The target was the bacterial small ribosomal subunit protein uS8.

Target sequence: MVTHSDPISDLLIRIKNAGNRSHSSTRIPHFNFGEDILKVLASEGWINGYETIGEKHPGKFLVVSLKYTISDSGDRIPLIQNLKRVSKPSRRVYLKRDEVKRVINGLGTGLISTSQGLLPDREAKKKGLGGEYVAVII

Starting antibody Fv, numbered sequentially along each chain: VH: EVQLVESGGGLVQPGGSLRLSCAASGFSILLDEIHWVRQAPGKGLEWVASILTVIGLTSYADSVKGRFTISADTSKNTAYLQMNSLRAEDTAVYYCARDGSSIGPNDYFQYWGQGTLVTVSS VL: DIQMTQSPSSLSASVGDRVTITCRASQSIGDDLAWYQQKPGKAPKLLIYSASTLASGVPSRFSGSRSGTDFTLTISSLQPEDFATYYCQQFDYPPATFGQGTKVEIK

Predicted starting complex, target first:
């Protein structure tokens, strides 16, 4: 089990687990970078959105509204199929501007922490920015 | 169930080339890192190379940089290790391996193939 | 590179003995250490990760602990199937490095 020393991994695990269980939403303890991650996921269409509940810790949370598609057989399938944490506390990963490539020709999203904030791979590539490669969503 | 099967080992002369394959099943090599780890006869384990295909990230041990190339073919769910300019000290059983967690902070090798022997000898 | 030094290089023990193997990192690696068991002609098998977490399907007689940069693998009561070579591995700083191994032999 991941300890609270890596809140990014905790956020990703909660989203993955909630999707696998077909939950409509999930709660994540609030942190600023966590909100930045959810903004990118929402803008890239991976989640229906999020809202912040509570005013101050420990009662402050991000509530994520999960997104699903319907299979040919009529089953609910999470839009987020998989998540990979790329840069880890034990091993950081940085890419130069010319090393950033579109994930699966645009069908996935890379989260890149740049000098202009957290960006999807689409925007980082368009702006010619590199940075810390945080995670991949497919 | 997760399985890794290496192939392509054999006898090769110094300076020669050899291509190893790691066929994966039970998971996609696109998202999960694939590693090569080798073990010389009677010796310990040495990490050789890794690939995270989804972003094109590769890494190599200093002992093999410039000579070995790791790659992947997602349509065959297979990773490769192209070994060039082989030396006697490259003689080893070559294993492919995968970590146990795609999200967690620590890397460890939970899944291993059976290994394939590479012998570099005149 | 981070050096991982295992001790002893080999040991002889009887079934039922308590066996302790140590691994020392050349610098701080936190809890980023794994232990593997390897039998002749076989691939390594994961026993412990994150210094002390038991891998799935591994008997509870195996345990791991950390004191600073010193890591210990303990087998509380050695069984016939535990005669093997054991390796530690760190992942805190690339490249991943392994200890040289500890061979556990029947006395």
């Amino acid at each position: 089990m991941v300890t609270h020393s890596d809140p990014i991994s905790d956020l990703l695990i909660r989203i993955k687990n909630a999707g696998n269980r077909s939950h409509s939403s999930t709660r994540i303890p609030h942190f600023n970078f966590g909100e930045d991650i959810l903004k990118v996921l929402a803008s890239e269409g991976w989640i229906n959105g999020y809202e912040t509940i509570g005013e101050k810790h420990p009662g402050k949370f991000l509530v994520v509204s999960l997104k699903y598609t319907i299979s040919d057989s009529g089953d609910r399938i999470p839009l987020i199929q998989n998540l990979k944490r790329v840069s880890k506390p034990s091993r950081r990963v940085y890419l130069k501007r010319d090393e950033v490539k579109r994930v699966i020709n645009g069908l996935g999203t890379g989260l890149i922490s740049t000098s202009q904030g957290l960006l999807p791979d689409r925007e980082a590539k368009k702006k010619g920015l590199g940075g810390e490669y945080v995670a991949v969503i497919i | 169930e997760v399985q890794l099967v290496e192939s392509g080992g054999g006898l090769v002369q110094p300076g020669g080339s050899l291509r190893l394959s790691c066929a994966a099943s039970g998971f996609s090599i696109l998202l999960d890192e694939i590693h090569w780890v080798r073990q010389a006869p009677g010796k310990g384990l040495e990490w050789v190379a890794s690939i995270l295909t989804v972003i094109g990230l590769t890494s190599y041990a200093d002992s093999v940089k410039g000579r070995f190339t790791i790659s992947a073919d997602t349509s065959k769910n297979t990773a490769y290790l192209q070994m060039n300019s082989l030396r006697a000290e490259d003689t080893a059983v070559y294993y492919c391996a995968r970590d146990g967690s795609s999200i967690g902070p620590n890397d460890y090798f939970q899944y291993w193939g059976q290994g394939t022997l590479v012998t570099v000898s005149s | 590179d981070i050096q991982m030094t295992q001790s002893p290089s080999s040991l002889s023990a009887s079934v039922g003995d308590r066996v302790t193997i140590t691994c020392r990192a050349s610098q701080s690696i936190g809890d980023d250490l794994a232990w593997y068991q390897q039998k002749p002609g076989k691939a390594p098998k994961l026993l412990i990760y994150s210094a002390s977490t038991l891998a799935s399907g591994v008997p509870s007689r195996f345990s791991g602990s950390r004191s600073g940069t010193d890591f210990t693998l303990t087998i509380s009561s050695l069984q016939p199937e535990d005669f093997a070579t054991y390796y530690c591995q760190q992942f805190d700083y690339p490249p991943a490095t392994f200890g040289q191994g500890t061979k556990v032999e029947i006395k």

All structures and changes in binding were computed rather than measured, and reflect how a structure prediction model judged each variant's interface.

## Variant 1: Leu31 and Asp99

Heavy-chain Leu31His and Asp99Thr together lowered the predicted affinity. Leu31 had rested against target Asn82 and Ile138, while Asp99 had formed a salt bridge with target Lys84. Neutral threonine could not supply that charge, but the complex was too uncertain to reveal any new contacts. The starting sequence remained the working design.

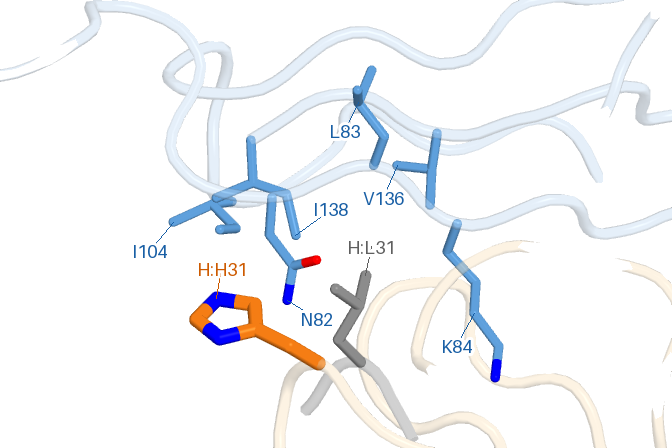
Heavy-chain Leu31His near target Asn82 and Ile138, with the old side chain gray, the new one orange and target residues blue. These views use one predicted model apiece and draw its polar contacts as dashes; a bond that most other predictions lack is treated as absent in the text.

## Variant 2: Leu52 and Ser102

With heavy-chain Leu52Glu and Ser102Trp, the variant ranked far lower. Leu52 had lain against target Lys84 and Val86, and Ser102 had hydrogen-bonded to the backbone of target Leu83 and Arg85. No reliable binding mode emerged, so burial of a charge and crowding by tryptophan were only possible explanations.

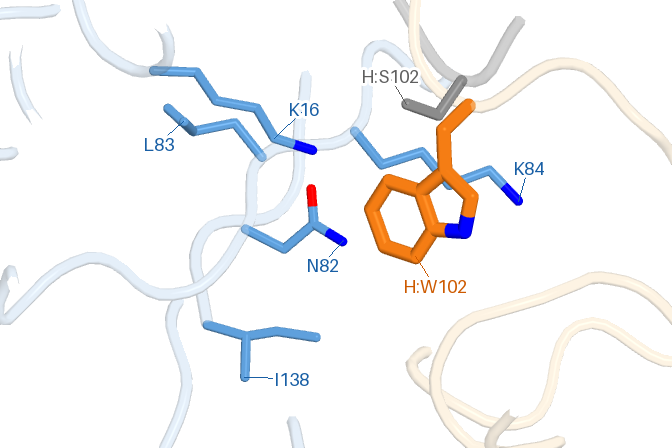
Heavy-chain Ser102Trp beside target Lys16, Leu83 and Lys84.

## Variant 3: Ser101 and Pro105

The heavy-chain pair Ser101Asp and Pro105Arg scored above the working design and was carried forward. In this loop, CDR-H3, the backbone of Pro105 had hydrogen-bonded to target Ser90, whereas Arg105 met target Ser9. Ser101 had grazed target Lys84 and Lys88, and Asp101 found no stable partner, although its charge may have suited these basic surroundings.

The salt bridge to target Lys84 passed from heavy-chain Asp99 to Asp32, and the heavy-chain Ser102 backbone gained a hydrogen bond to target Lys16. Neither substitution could be credited alone.

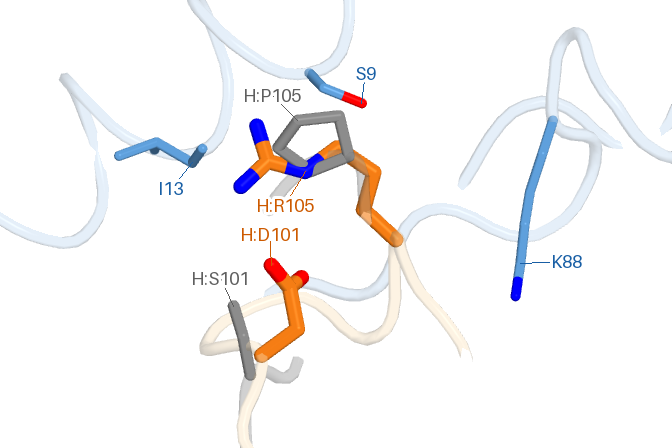
Heavy-chain Pro105Arg and Ser101Asp with target Ser9, Ile13 and Lys88, the old binder superimposed on the new pose.

## Variant 4: Leu52, Gly104, Arg105 and Tyr93

Heavy-chain Leu52Phe, Gly104Tyr and Arg105Pro were combined with light-chain Tyr93Phe, and predicted affinity was much lower. Phe52 packed against target Lys84 and Val86, Tyr104 against target Ser9, Arg85 and Lys88, and Pro105 against target Arg85. Light-chain residue 93 still only brushed target Ser90.

However, heavy-chain Asp107 lost its salt bridge to target Lys88, and the heavy-chain Ser102 bond to target Lys16 disappeared. The added packing may not have repaid these polar losses.

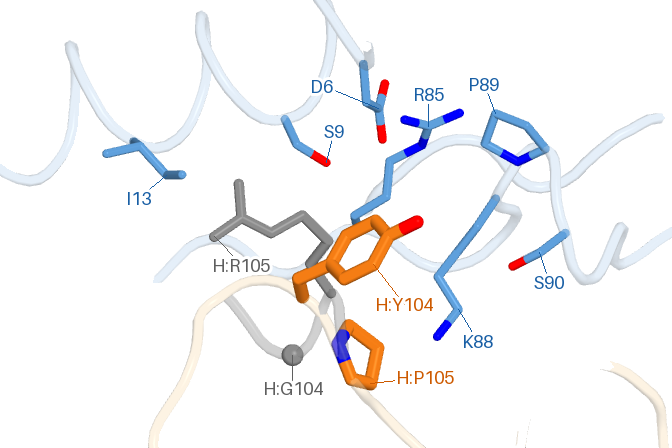
Heavy-chain Gly104Tyr and Arg105Pro among target Ser9, Arg85 and Lys88.

## Variant 5: Ile103 and Asn106

Heavy-chain Ile103Pro with Asn106Leu scored far below the working design. Pro103 kept the backbone hydrogen bond to target Arg85 and the packing against target Leu12, Ile13 and Leu83, while Leu106 lost a marginal contact with target Lys88.

Although heavy-chain Asp99 regained its salt bridge, the backbone bonds from heavy-chain Ser102 and Gly104 to target Lys16 and Lys88 were lost, suggesting a less favorable loop shape.

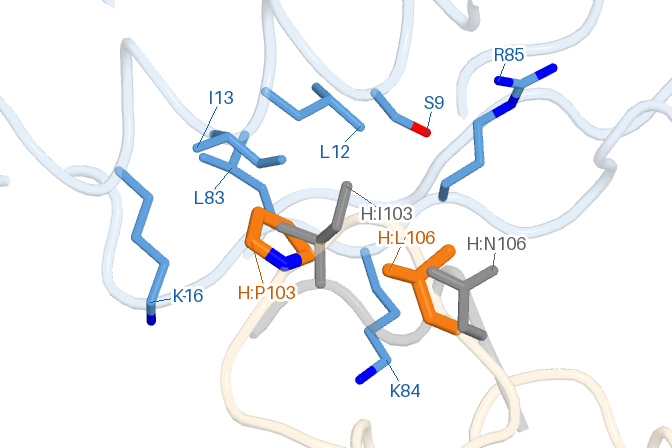
Heavy-chain Ile103Pro and Asn106Leu with target Leu12, Ile13, Leu83 and Arg85.

## Variant 6: Leu31 and Val54

Introducing heavy-chain Leu31Ile and Val54Tyr gave a lower rank. Ile31 preserved the contact with target Ile138. Val54 had sat against target Ile104 and Val136, whereas the larger Tyr54 spanned target Lys84, Val136 and Ile138 and made a backbone bond to Ile104.

Accommodating the ring may have shifted the binder, since heavy-chain Glu33 lost its salt bridge to target Arg91 and the CDR-H3 backbone lost bonds to target Lys16 and Lys88.

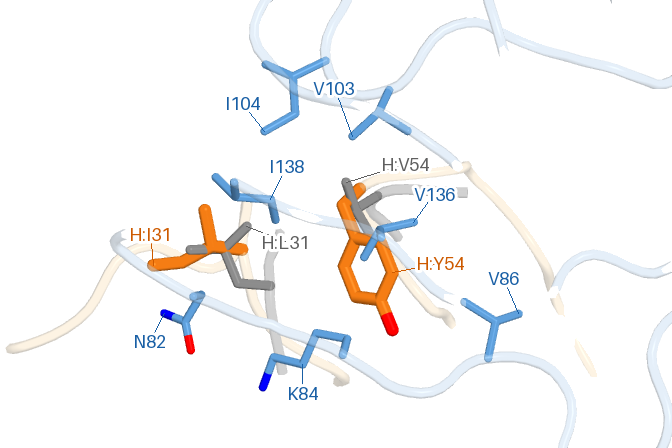
Heavy-chain Val54Tyr and Leu31Ile near target Ile104, Val136 and Ile138.

## Variant 7: Leu31 and Gly104

Heavy-chain Leu31Met and Gly104Leu gave higher predicted affinity, and both entered the working design. Where Leu31 had packed only against target Ile138, the flexible methionine also lay along the target strand from Asn82 to Lys84, its backbone hydrogen-bonding to Lys84. Leu104 exchanged glycine's backbone bond to target Lys88 for packing against target Ser9.

Heavy-chain Ile55 also reached target Val136, although heavy-chain Leu30 drew away from target Ile104. Broader coverage of the target's strands plausibly helped, but the substitutions were not tested separately.

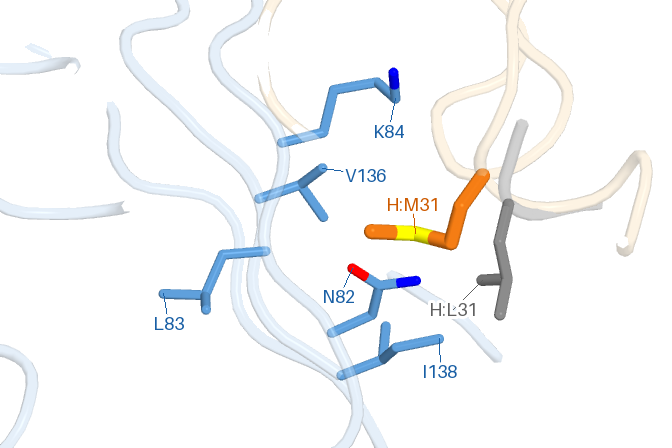
Heavy-chain Leu31Met beside target Asn82, Leu83, Lys84 and Ile138.

## Variant 8: Ile103 and Gln110

The variant carrying heavy-chain Ile103Pro and Gln110Glu ranked lower than the new working design. Ile103 had contacted target Ile13 and Lys16. Proline contacted target Leu12, Ile13 and Leu83 and retained the backbone bond to Arg85. Neither residue at heavy-chain position 110 engaged the target. Heavy-chain Met31 lost its backbone bond to target Lys84, which may have contributed to the decline.

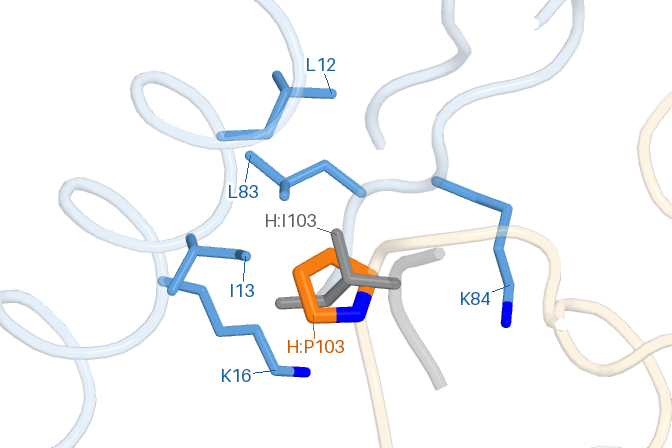
Heavy-chain Ile103Pro among target Leu12, Ile13, Lys16 and Leu83.

## Variant 9: Arg105 and Asn106

After heavy-chain Arg105Pro and Asn106Leu, predicted affinity was lower. In the working design, Arg105 now stretched along target Lys84, Arg85 and Val86 and hydrogen-bonded to the Val86 backbone, despite the nearby positive charge of target Arg91. Proline kept only the bond from its own backbone to target Lys88, and Leu106 remained peripheral. Loss of arginine's reach was the likely cost.

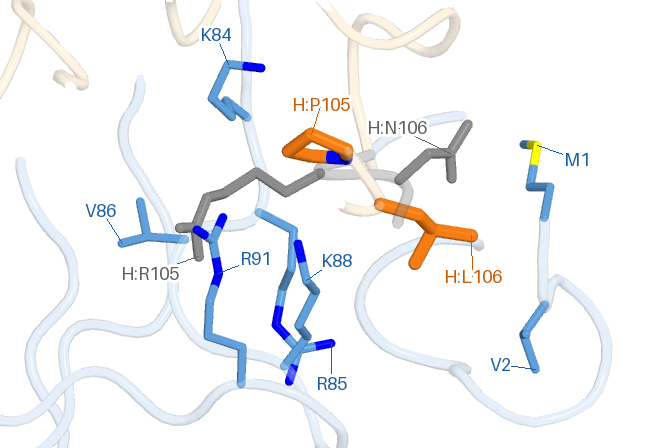
Heavy-chain Arg105Pro and Asn106Leu near target Arg85, Val86 and Lys88.

## Variant 10: Arg105 and Ala55

Pairing heavy-chain Arg105Pro with light-chain Ala55Gln also scored below the working design. Light-chain residue 55 made no persistent contact before or after. Pro105 touched target Arg85 but lacked the bond to target Val86, and heavy-chain Asp32 lost its salt bridge to target Lys84. A repeated decline with a different partner strengthened the case for arginine.

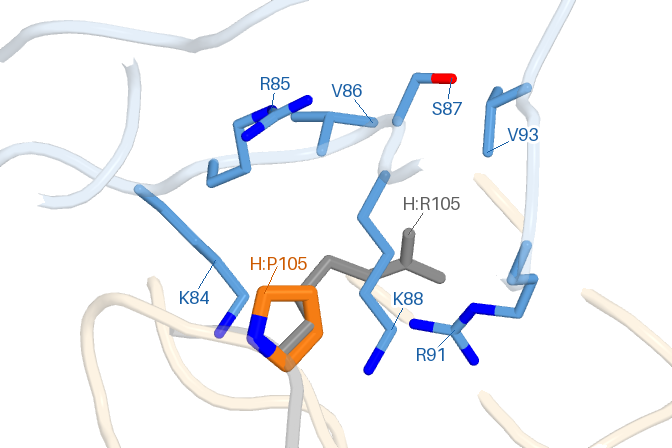
Heavy-chain Arg105Pro alongside target Lys84, Arg85, Val86 and Lys88.

## Variant 11: Asp32, Leu52, Ile55 and Ile103

Heavy-chain Asp32Thr, Leu52Gln, Ile55Leu and Ile103Val together ranked far lower. Asp32 had paired with target Lys84, Leu52 and Ile55 had shared target Val86, and Ile103 had met target Ile13 and Lys16. Removing a charge while disturbing hydrophobic packing was plausibly costly, but without a dependable structure the effects could not be traced.

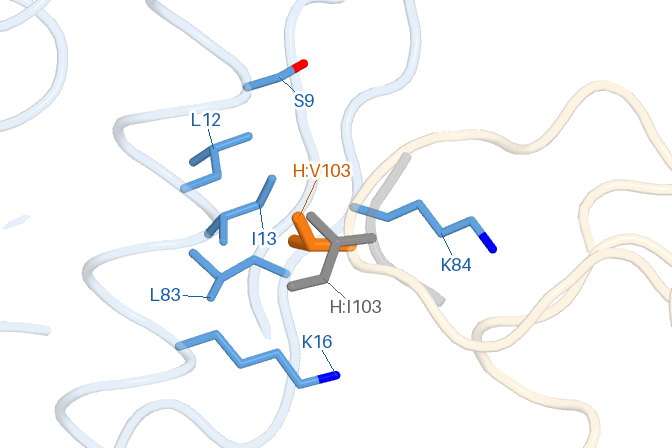
Heavy-chain Ile103Val near target Leu12, Ile13 and Lys16.

## Variant 12: Leu30, His35, Leu52 and Ile103

With heavy-chain Leu30Thr, His35Asn, Leu52Met and Ile103Gln, predicted affinity was much lower. Thr30 and Asn35 gave up only glancing contacts, and Met52 reached target Lys84 as well as Val86. Gln103 retained the backbone bond to target Arg85 but no longer packed against target Ile13, a surface that probably preferred a nonpolar partner. The bond from heavy-chain Met31 to target Lys84 was also lost.

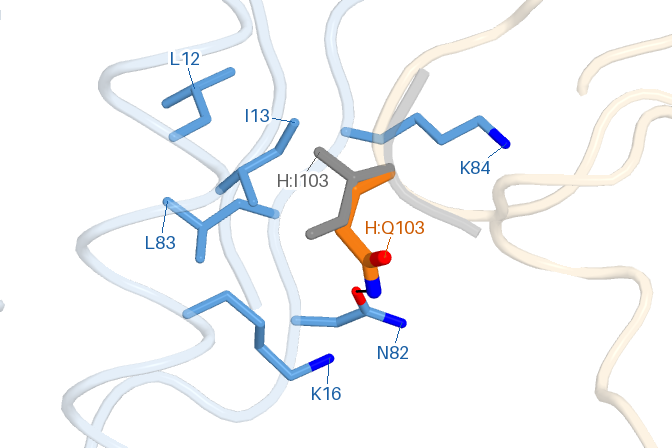
Heavy-chain Ile103Gln beside target Ile13, Lys16 and Leu83.

## Variant 13: Arg105 and Tyr93

Heavy-chain Arg105Tyr and light-chain Tyr93Phe scored far below the working design. Tyr105 covered the same target stretch as arginine, Lys84 to Val86, but made no hydrogen bond to the Val86 backbone. Phe93, like its predecessor, only skimmed target Ser90. Heavy-chain Met31 and Ser102 both lost backbone bonds to target Lys84, suggesting that bulk alone could not replace arginine.

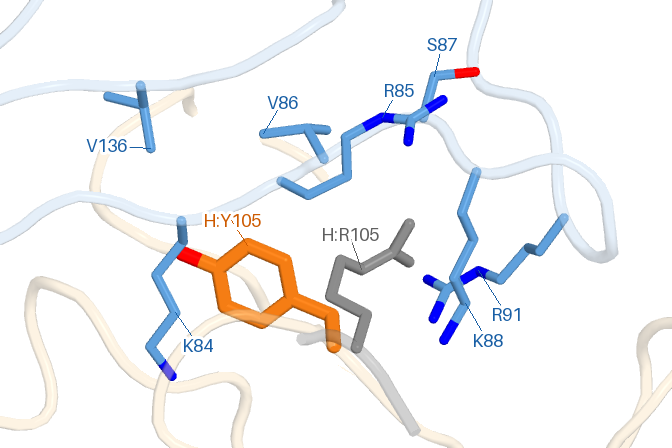
Heavy-chain Arg105Tyr with target Lys84, Arg85, Val86 and Arg91.

## Variant 14: Arg105 and Asn106

The combination of heavy-chain Arg105Gln and Asn106Val ranked much lower. The shorter glutamine still met target Lys84 and Lys88 but lost Arg85 and Val86, while Val106 stayed marginal. Heavy-chain Met31 again lost its bond to target Lys84. Any relief of repulsion from target Arg91 apparently failed to offset the missing contacts.

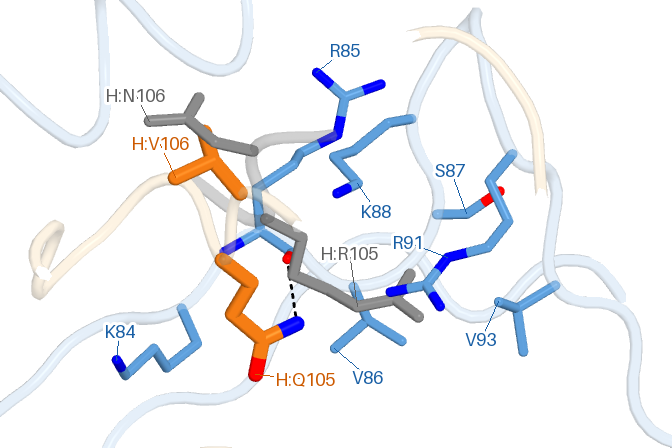
Heavy-chain Arg105Gln and Asn106Val near target Lys84, Val86, Lys88 and Arg91.

## Variant 15: Leu52, Gly100, Ile103 and Gln110

Heavy-chain Leu52Phe, Gly100Ala, Ile103Pro and Gln110Glu together ranked higher and were retained. Phe52 packed against target Lys84 and Val136 instead of Val86. Pro103 added target Leu12 and Leu83 to isoleucine's contacts, while Ala100 and Glu110 had no steady target partners. Heavy-chain Asp101 gained a salt bridge to target Lys84, and heavy-chain Leu104 a backbone bond to target Lys88, although heavy-chain Glu33 lost its bridge to target Arg91.

Because Ile103Pro and Gln110Glu had ranked lower in variant 8, the difference lay with Phe52, Ala100 or both. Phe52 had also appeared in the low-ranking variant 4, so it did not guarantee a gain.

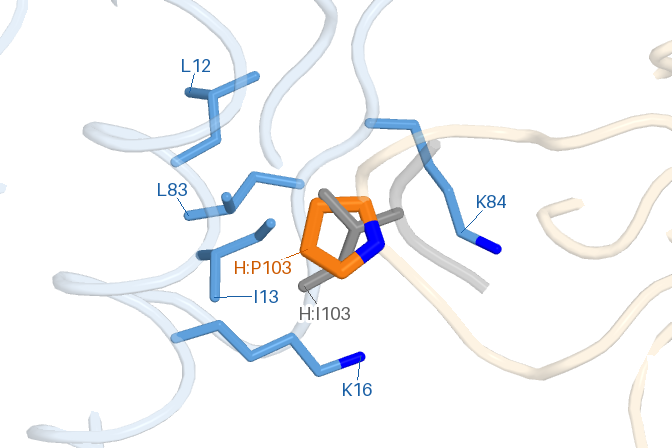
Heavy-chain Ile103Pro with target Leu12, Ile13, Lys16 and Leu83.

## The final design

Variant 15 was the best design overall, ranking far higher than the start and having a confidently predicted interface. It carried heavy-chain Leu31Met, Leu52Phe, Gly100Ala, Ser101Asp, Ile103Pro, Gly104Leu, Pro105Arg and Gln110Glu.

Final sequence: VH: EVQLVESGGGLVQPGGSLRLSCAASGFSILMDEIHWVRQAPGKGLEWVASIFTVIGLTSYADSVKGRFTISADTSKNTAYLQMNSLRAEDTAVYYCARDADSPLRNDYFEYWGQGTLVTVSS VL: DIQMTQSPSSLSASVGDRVTITCRASQSIGDDLAWYQQKPGKAPKLLIYSASTLASGVPSRFSGSRSGTDFTLTISSLQPEDFATYYCQQFDYPPATFGQGTKVEIK

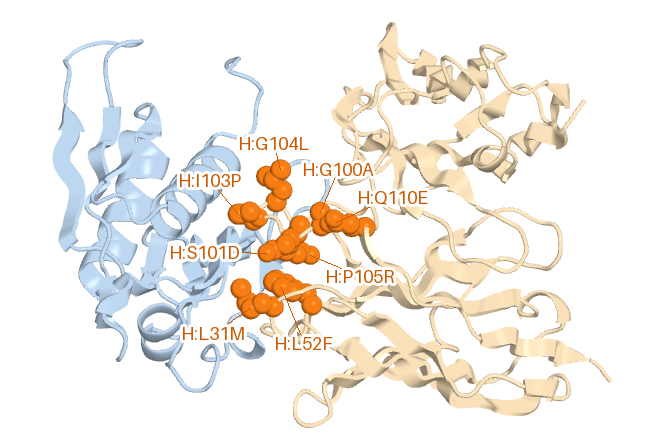
The final complex, with the target pale blue, the binder pale orange and side chains that differ from the start as orange spheres.

The predictions favored hydrophobic side chains at heavy-chain positions 30, 31, 52, 54, 55 and 57, covering target Val86, Val93, Ile104, Tyr133, Val136 and Ile138. Acidic residues complemented the nearby lysines, with heavy-chain Asp32 and Asp101 pairing with target Lys84, and Asp101 also with target Lys16. Light-chain Tyr93 and Pro94 added packing against target Ser90 and Arg91.

In CDR-H3, the favored arrangement placed nonpolar residues at positions 103 and 104 against the target helix around Ile13, while preserving backbone bonds to target Arg85 and Lys88. Arginine suited heavy-chain position 105, probably because it combined reach with hydrogen bonding to the target backbone.

The predictions disfavored every variant that replaced this arginine or put a strongly polar side chain at heavy-chain position 52 or 103, although those substitutions always came with others. Proline at heavy-chain position 103 was favored only alongside Phe52 and Ala100, and extra packing was generally a poor trade when it disrupted the surrounding hydrogen bonds and salt bridges without replacing them.